# Minibinder design against the protein HGH1 homolog

The target is the protein HGH1 homolog from sordariomyceta.

Target sequence: MVTRATVELICNLMQSPEGVAKFADGSKQASQRMHILLALTDSEDFETRRAAGGGLASLTEWDTAVNAILERDRGVHLLLGLCKEDSEELRHRGVVCILNVVTAPGKVGEWGIKKVKGDSGIDALKECLKKSRSQEVLEITIEALKKILGNEQPSAGQKQLE

Starting binder: DRNFFKYFFKSASNDREGLENFYDYMQKEYNEYAKQYEELKKKKKKSGGDGDDEDIDEQLENLEELMEVAKLFMDSLKEMLKEL

Folding the sequences together gives this model.
């Protein structure tokens, strides 16, 4: 069983290109690490889900990481699971992930939008709007919905591994 | 620029005035979506051709969704303002 401290250490590593590469450099080891991190969002332990969500929120700032998540059948599904949490904090981390996915540059973002729409993501984000009472969560959620529905937003600078 | 979201969220940390600014922002967005919706409806009524109607229909559906999400956003902000 992965401890909360271990998950928090892993998430701290993702604040650098070297840390991101451990999850998204195309290697089998990176794919296994990404698999585990995504699976931890579905853990029975709240603090584990929270830490995994935080790590994924940082990791999805990188388009190589977004691509790695999209390659997985359940990648977007697990991110949307965070958006459906009862906890405002978990929903916050979930909608950050989704915004990063749908605003990724080029074909990666287009693929992200397809995956999110294909897993009832619009309905999940509408529910976020209805039940969230955090201005930050509402803003992130509406911006993701605007991007998905074709009303253009300023592109965020997406980080890339070199 | 992803830093746009940081600046936007930072200014919104002032509860009452930030919420009122976002409400007004979203009201303007709603009005723009409604304007675009009516313009596309007029274009569709004049057109009626294949293919173009399907693209216009998708745009109309997206605008209806955007108007709905803008209302949901404004409703939640209104509830938060009641708590202040």
């Amino acid at each position: 069983m992965v401890t909360r401290a271990t998950v928090e250490l892993i998430c701290n590593l993702m604040q650098s290109p070297e840390g991101v590469a451990k999850f998204a450099d195309g290697s089998k080891q990176a794919s296994q690490r990404m698999h585990i991190l995504l699976a931890l969002t579905d853990s029975e332990d709240f603090e584990t889900r929270r830490a995994a969500g935080g790590g994924l929120a940082s990791l999805t700032e990188w388009d190589t990481a977004v691509n790695a998540i999209l390659e997985r059948d359940r990648g977007v599904h697990l991110l949307l699971g965070l958006c459906k949490e009862d906890s405002e904090e978990l929903r916050h981390r979930g909608v950050v992930c989704i915004l990063n996915v749908v605003t990724a540059p080029g074909k990666v973002g287009e693929w992200g939008i397809k995956k999110v729409k294909g897993d009832s993501g619009i309905d999940a984000l509408k529910e976020c709007l209805k039940k969230s009472r955090s201005q930050e969560v509402l803003e992130i959620t509406i911006e993701a919905l605007k991007k998905i529905l074709g009303n253009e937003q300023p592109s965020a600078g997406q980080k890339q591994l070199e | 620029d992803r830093n746009f979201f940081k600046y936007f969220f930072k200014s919104a940390s002032n509860d009452r005035e930030g919420l009122e600014n976002f409400y007004d922002y979203m009201q303007k967005e709603y009005n723009e979506y409604a304007k675009q919706y009516e313009e596309l409806k007029k274009k569709k009524k004049k057109s009626g051709g294949d293919g173009d109607d399907e693209d216009i229909d998708e745009q109309l559906e997206n605008l209806e969704e955007l108007m709905e999400v803008a209302k949901l956003f404004m409703d939640s902000l209104k509830e938060m303002l009641k708590e202040l």

All structures and binding outcomes here are computed predictions, not measurements.

## Trial 1: R2L/Y33S

R2L/Y33S is predicted to be strongly affinity-reducing relative to the starting design, which remains the template. In the binder's N-terminal loop, leucine cannot supply R2's hydrogen bond to target T103. On helix 1, the short serine loses Y33's marginal contact with target K146. The pose shifts, and either loss could be responsible.

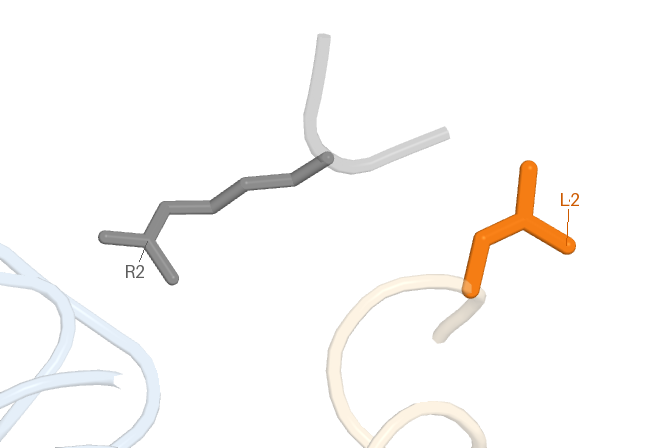
R2L, with the old binder laid onto the new pose and no target residue close enough to draw; close-ups show old side chains in gray, new ones in orange and target residues in blue. In every panel, a dashed line is a polar contact in that particular model; some don't hold up in repeat predictions, and the text doesn't count them.

## Trial 2: N62A/F73Y/S76K/L77M

Judged against the template, N62A/F73Y/S76K/L77M confers diminished predicted binding and is dropped. On binder helix 2, A62 gives up a hydrogen bond to the backbone of target L149, while Y73 and M77 gain contact with target Q135. Binder K76 finds new backbone partners but puts a positive charge beside target R133, which the serine hydrogen-bonds. That repulsion and the lost bonds may outweigh the gains.

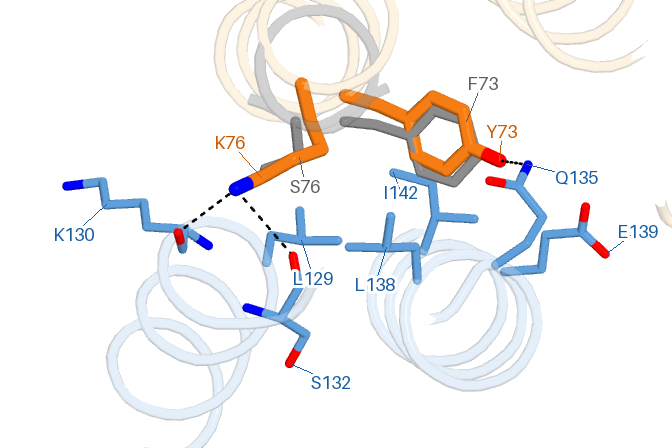
S76K and F73Y with target K130, S132, Q135 and L138.

## Trial 3: D1S/L19N/F73Y/M80Q

D1S/L19N/F73Y/M80Q pushes predicted binding sharply downward. Binder L19 and M80 both lie against target Q135 in the template. Their polar replacements largely leave it, although Q80 hydrogen-bonds to the backbone of target R133. Binder Y73 keeps the phenylalanine's packing and position 1 stays unengaged, so lost nonpolar cover is a plausible cause.

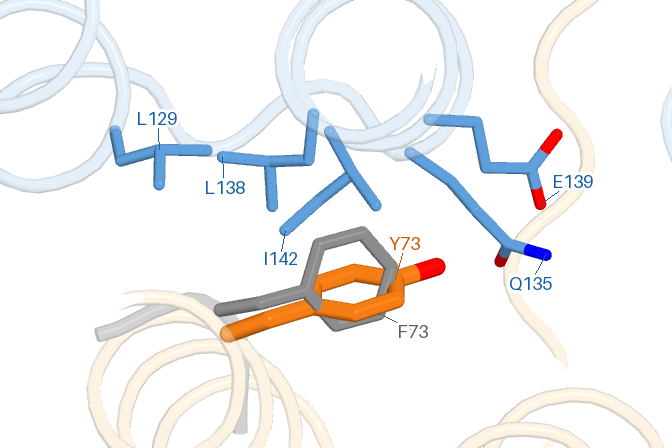
F73Y with target Q135, L138, E139 and I142.

## Trial 4: F5L/L77F

With F5L/L77F, the binder is expected to bind far less avidly. Its loop residue F5 rests on target L99 and E143, whereas leucine makes only a backbone hydrogen bond to target E61. Binder F77 adds packing against target Q135 and L138, but the pose shifts. Either the missing loop ring or the extra bulk on helix 2 could unseat the binder.

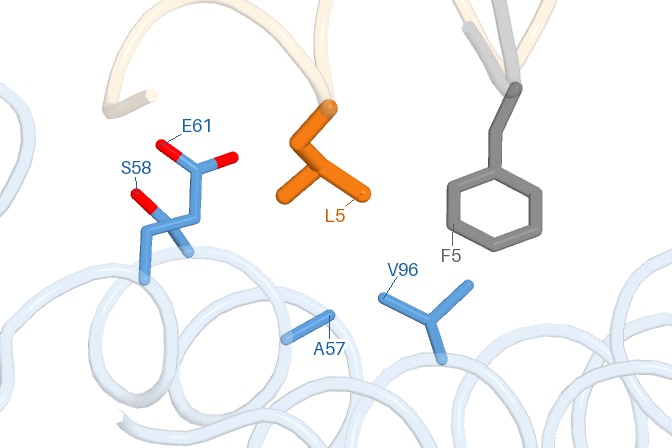
F5L with target E61 and V96, the old binder laid onto the new pose.

## Trial 5: L72E/S76Y

As for L72E/S76Y, this binder is modelled as binding much more loosely. Its L72 normally nestles among target K126, L129 and K130, and glutamate only grazes the lysines, forming no salt bridge. This suggests that their hydrocarbon stems matter more here than their charges. Binder Y76 finds new backbone partners but loses the serine's hydrogen bonds to target L129 and R133.

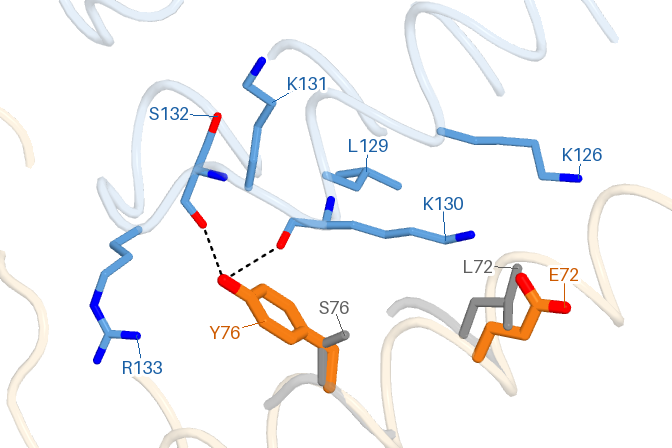
S76Y and L72E with target K126, L129, K130 and S132, the old binder laid onto the new pose.

## Trial 6: Y33H/L72M

The prediction classes Y33H/L72M as strongly affinity-reducing. Binder H33 has no steady hold on target K146, and M72 keeps the target lysines K126 and K130 but leaves L129. Binder S76 also separates from target R133 and L138. Shape may matter as well as hydrophobicity at position 72, though the histidine could equally explain the drop.

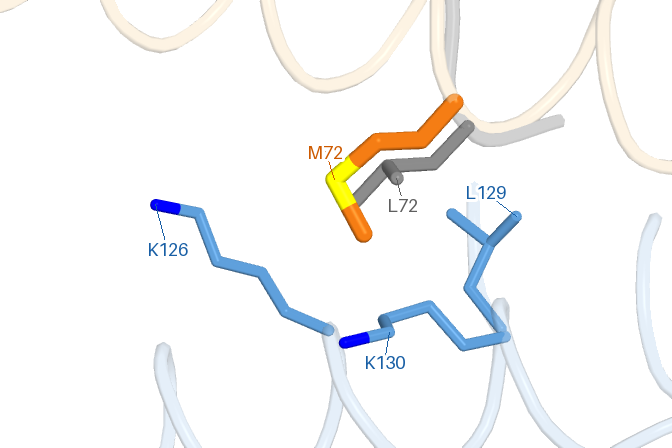
L72M with target K126, L129 and K130.

## Trial 7: R2T/Y33N/E68Q/S76Q

Compared with the template, R2T/Y33N/E68Q/S76Q gives greatly diminished computed binding. Binder T2 and N33 lose touch with target T103 and K146, respectively, and Q68 reduces a salt bridge with target K126 to a hydrogen bond. Binder Q76 looks well accommodated, bonding to the target backbone at L129 and S132, so the cost probably lies among the other edits.

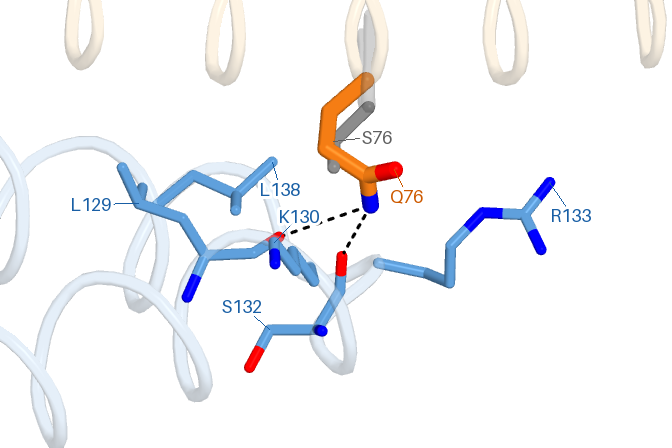
S76Q with target L129, K130, S132 and L138.

## Trial 8: G18K/L72I

G18K/L72I moves predicted binding upward, and this design becomes the template. The contacts do not explain the gain: binder K18 only brushes target Q135, as glycine does, and I72 meets the same target K126, L129 and K130 as leucine. Lysine may stabilize helix 1 better than flexible glycine, or isoleucine may suit the shifted pose.

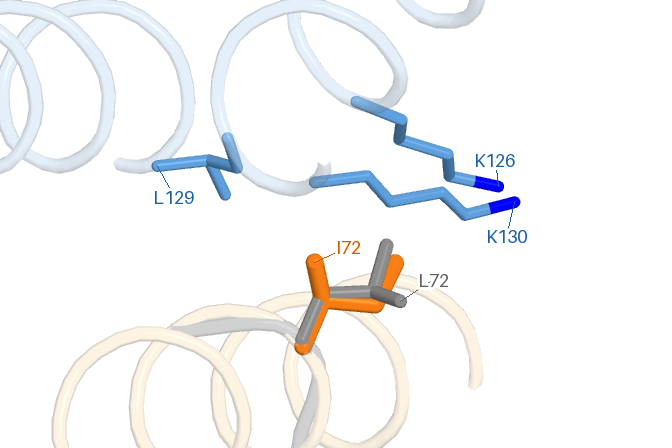
L72I with target K126, L129 and K130.

## Trial 9: E58F/M80F

With E58F/M80F, the binder is predicted to hold the target far less avidly than the new template does. Its position 58 stays at the fringe of target K117. Binder M80 stretches along target R133, S134 and Q135, but phenylalanine retains only R133. The rigid ring may displace this end of helix 2, since binder S76 also loses target R133 and L138.

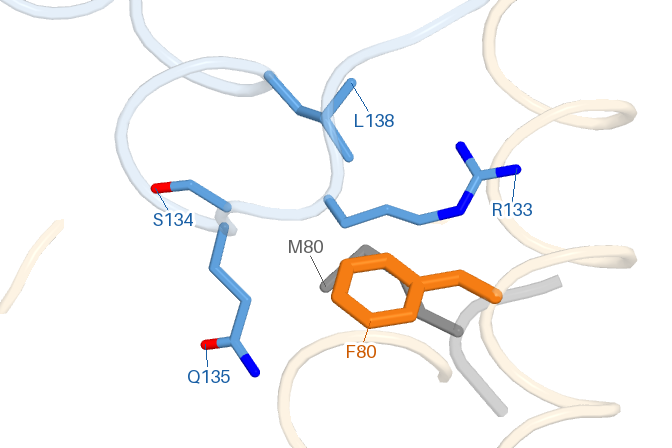
M80F with target R133, S134, Q135 and L138.

## Trial 10: F8V/E29N/E68Y/F73M

On this template, F8V/E29N/E68Y/F73M yields much looser predicted binding. Neutral binder residues N29 and Y68 cannot maintain the salt bridges to target K146 and K126, and V8 loses the loop's ring contact with target E136 and E139. Binder M73 still covers target L138 and I142. The losses are too widespread to assign to one edit.

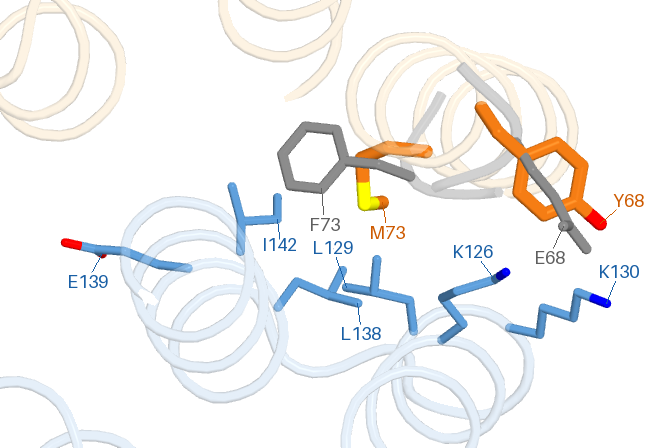
F73M and E68Y with target K126, L138 and I142.

## Trial 11: F4I/I72Q

F4I/I72Q comes out as strongly affinity-reducing in the prediction. Binder I4 loses the phenylalanine's contact with target L99. Binder Q72 leaves target L129 and merely skims the neighboring lysines, while S76 loses its hydrogen bonds to the target. As with glutamate, a polar side chain seems poorly suited to position 72.

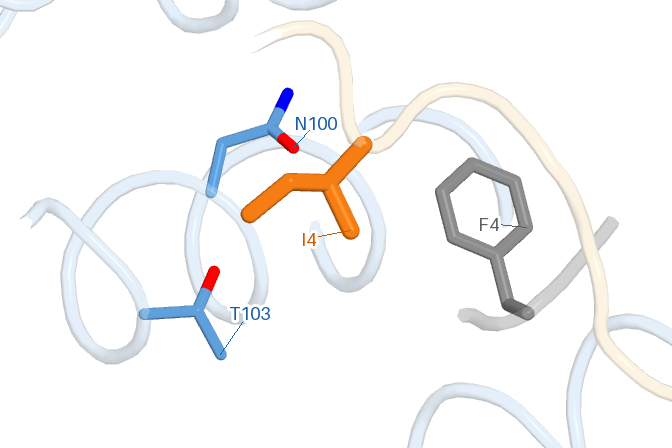
F4I with target N100 and T103, the old binder laid onto the new pose.

## Trial 12: F8W/S76E

Set against the template, F8W/S76E confers much weaker modelled binding. Despite being aromatic, binder W8 does not keep F8's contact with target E136 and E139. Binder E76 leans on target L129 and K130 but makes no salt bridge to R133. A charged glutamate cannot donate a hydrogen bond to a backbone carbonyl as serine can, which may contribute.

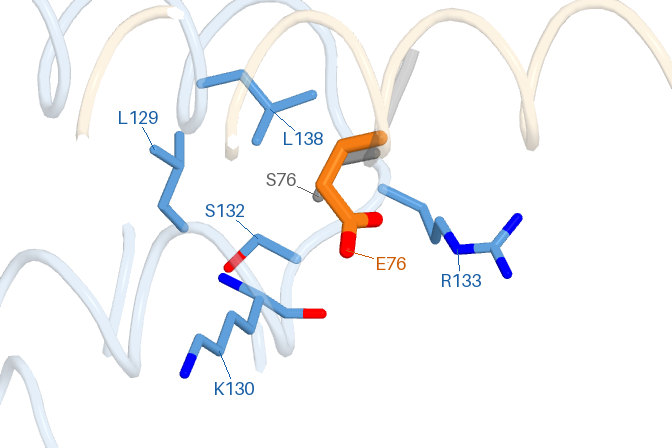
S76E with target L129, K130 and R133.

## Trial 13: F4Y/F22E/E68K/F73Y

F4Y/F22E/E68K/F73Y leaves predicted binding about where it is, and the template stays. Binder Y4 leaves target L99, E22 sits near the like charge of target E139, and K68 loses the salt bridge to target K126. In the shifted pose, however, binder Y73 adds target L129, and binder Y7 and F9 find new target contacts. These gains may offset the losses.

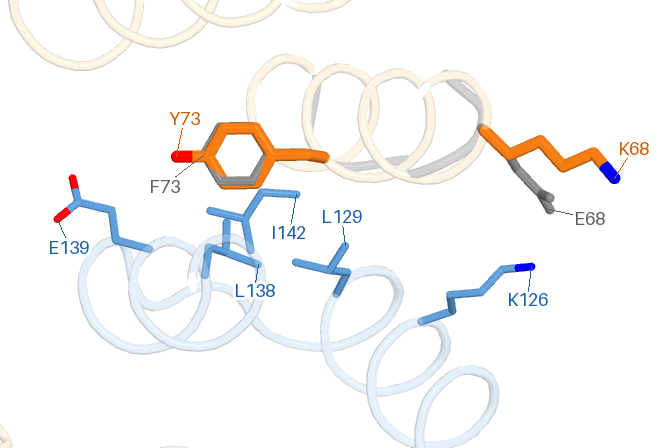
F73Y and E68K with target K126, L129, L138 and I142.

## Trial 14: Y7F/E58V/E65L/E79R

With Y7F/E58V/E65L/E79R, the binder is expected to bind less avidly. Its L65 keeps contact with target L149 but forfeits the salt bridge to target K126. Binder R79 bonds to the backbone of target K130 while bringing positive charge near R133. Binder positions 7 and 58 hardly engage, so removing acids opposite this basic surface is the likelier cause.

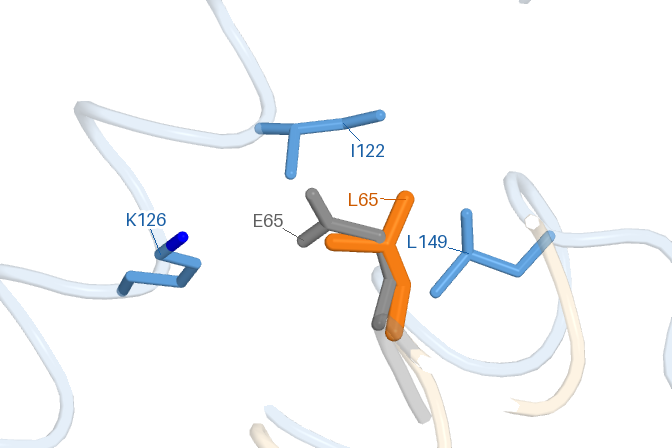
E65L with target I122, K126 and L149.

## Trial 15: Y33W/F73Y/S76Q/M80L

The binder carrying Y33W/F73Y/S76Q/M80L is predicted to bind more tightly and becomes the template. Its larger W33 ring settles against target K146, and Y73 adds a hydrogen bond to target E139 while retaining its packing. Binder Q76 reaches the target backbone at L129, K130 and S132, and L80 maintains nonpolar contact with target R133 and Q135. Some contacts lapse, including binder Y25's hydrogen bond to target K146. F73Y and S76Q also occur in weaker designs, so the credit belongs to the combination.

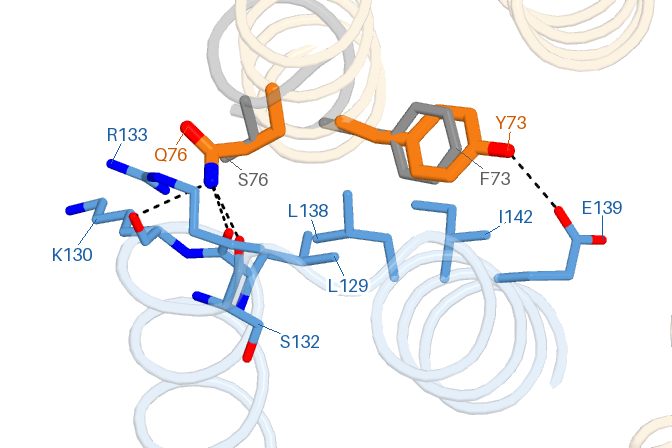
S76Q and F73Y with target L129, K130, S132 and E139.

## Trial 16: D1S/Q59K

D1S/Q59K is predicted to be roughly affinity-neutral and is not kept. Neither binder position, at the N-terminus or on helix 2, holds a steady target contact before or after, which may explain why little changes despite a shift in pose.

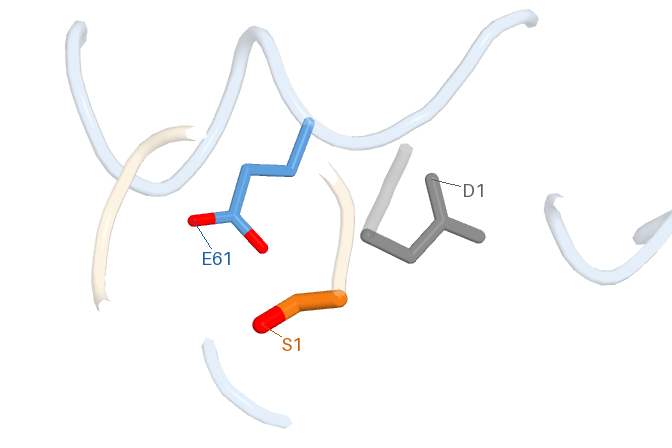
D1S with target E61.

## Final design: G18K/Y33W/L72I/F73Y/S76Q/M80L

The best design comes from trial 15 and includes the edits of trial 8. It is predicted to bind better than the start, and its interface is modelled with confidence.

Final binder: DRNFFKYFFKSASNDREKLENFYDYMQKEYNEWAKQYEELKKKKKKSGGDGDDEDIDEQLENLEELMEVAKIYMDQLKELLKEL

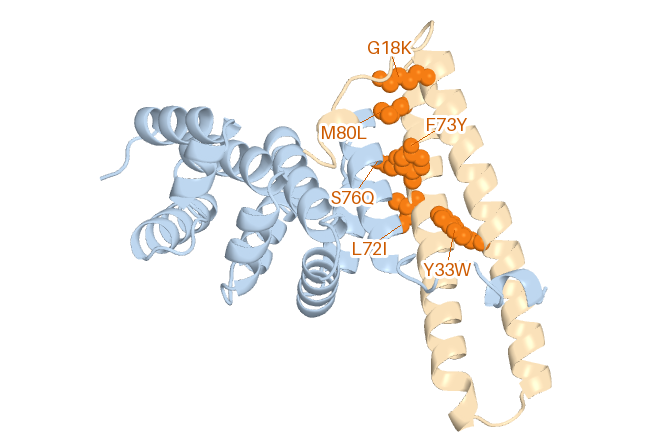
The final complex, with the target in pale blue, the binder in pale orange and side chains that differ from the start as orange spheres.

## What this target wants from a binder

The predictions favor a nonpolar stripe on binder helix 2. L66, V69, I72 and Y73, helped by M26 on helix 1, cover target L129, L138, I142, L145 and L149. Binder L19, F22 and L80 surround target Q135. Acids flank this core, with binder E29 pairing with target K146, and binder E65 and E68 with target K126.

Every trial combines edits, so individual preferences are inferences. The favored binder has a large aromatic at 33, isoleucine or leucine at 72, phenylalanine or tyrosine at 73, a neutral hydrogen-bond donor such as glutamine or serine at 76, and leucine or methionine at 80.

The predictions argue against polar residues at binder position 72, smaller side chains at 33, glutamine or phenylalanine at 80, glutamate or tyrosine at 76, and positive charge near target R133. They also favor leaving binder R2, F5 and F8 alone: this loop's contacts vary between poses, but every design replacing one of them fares far worse.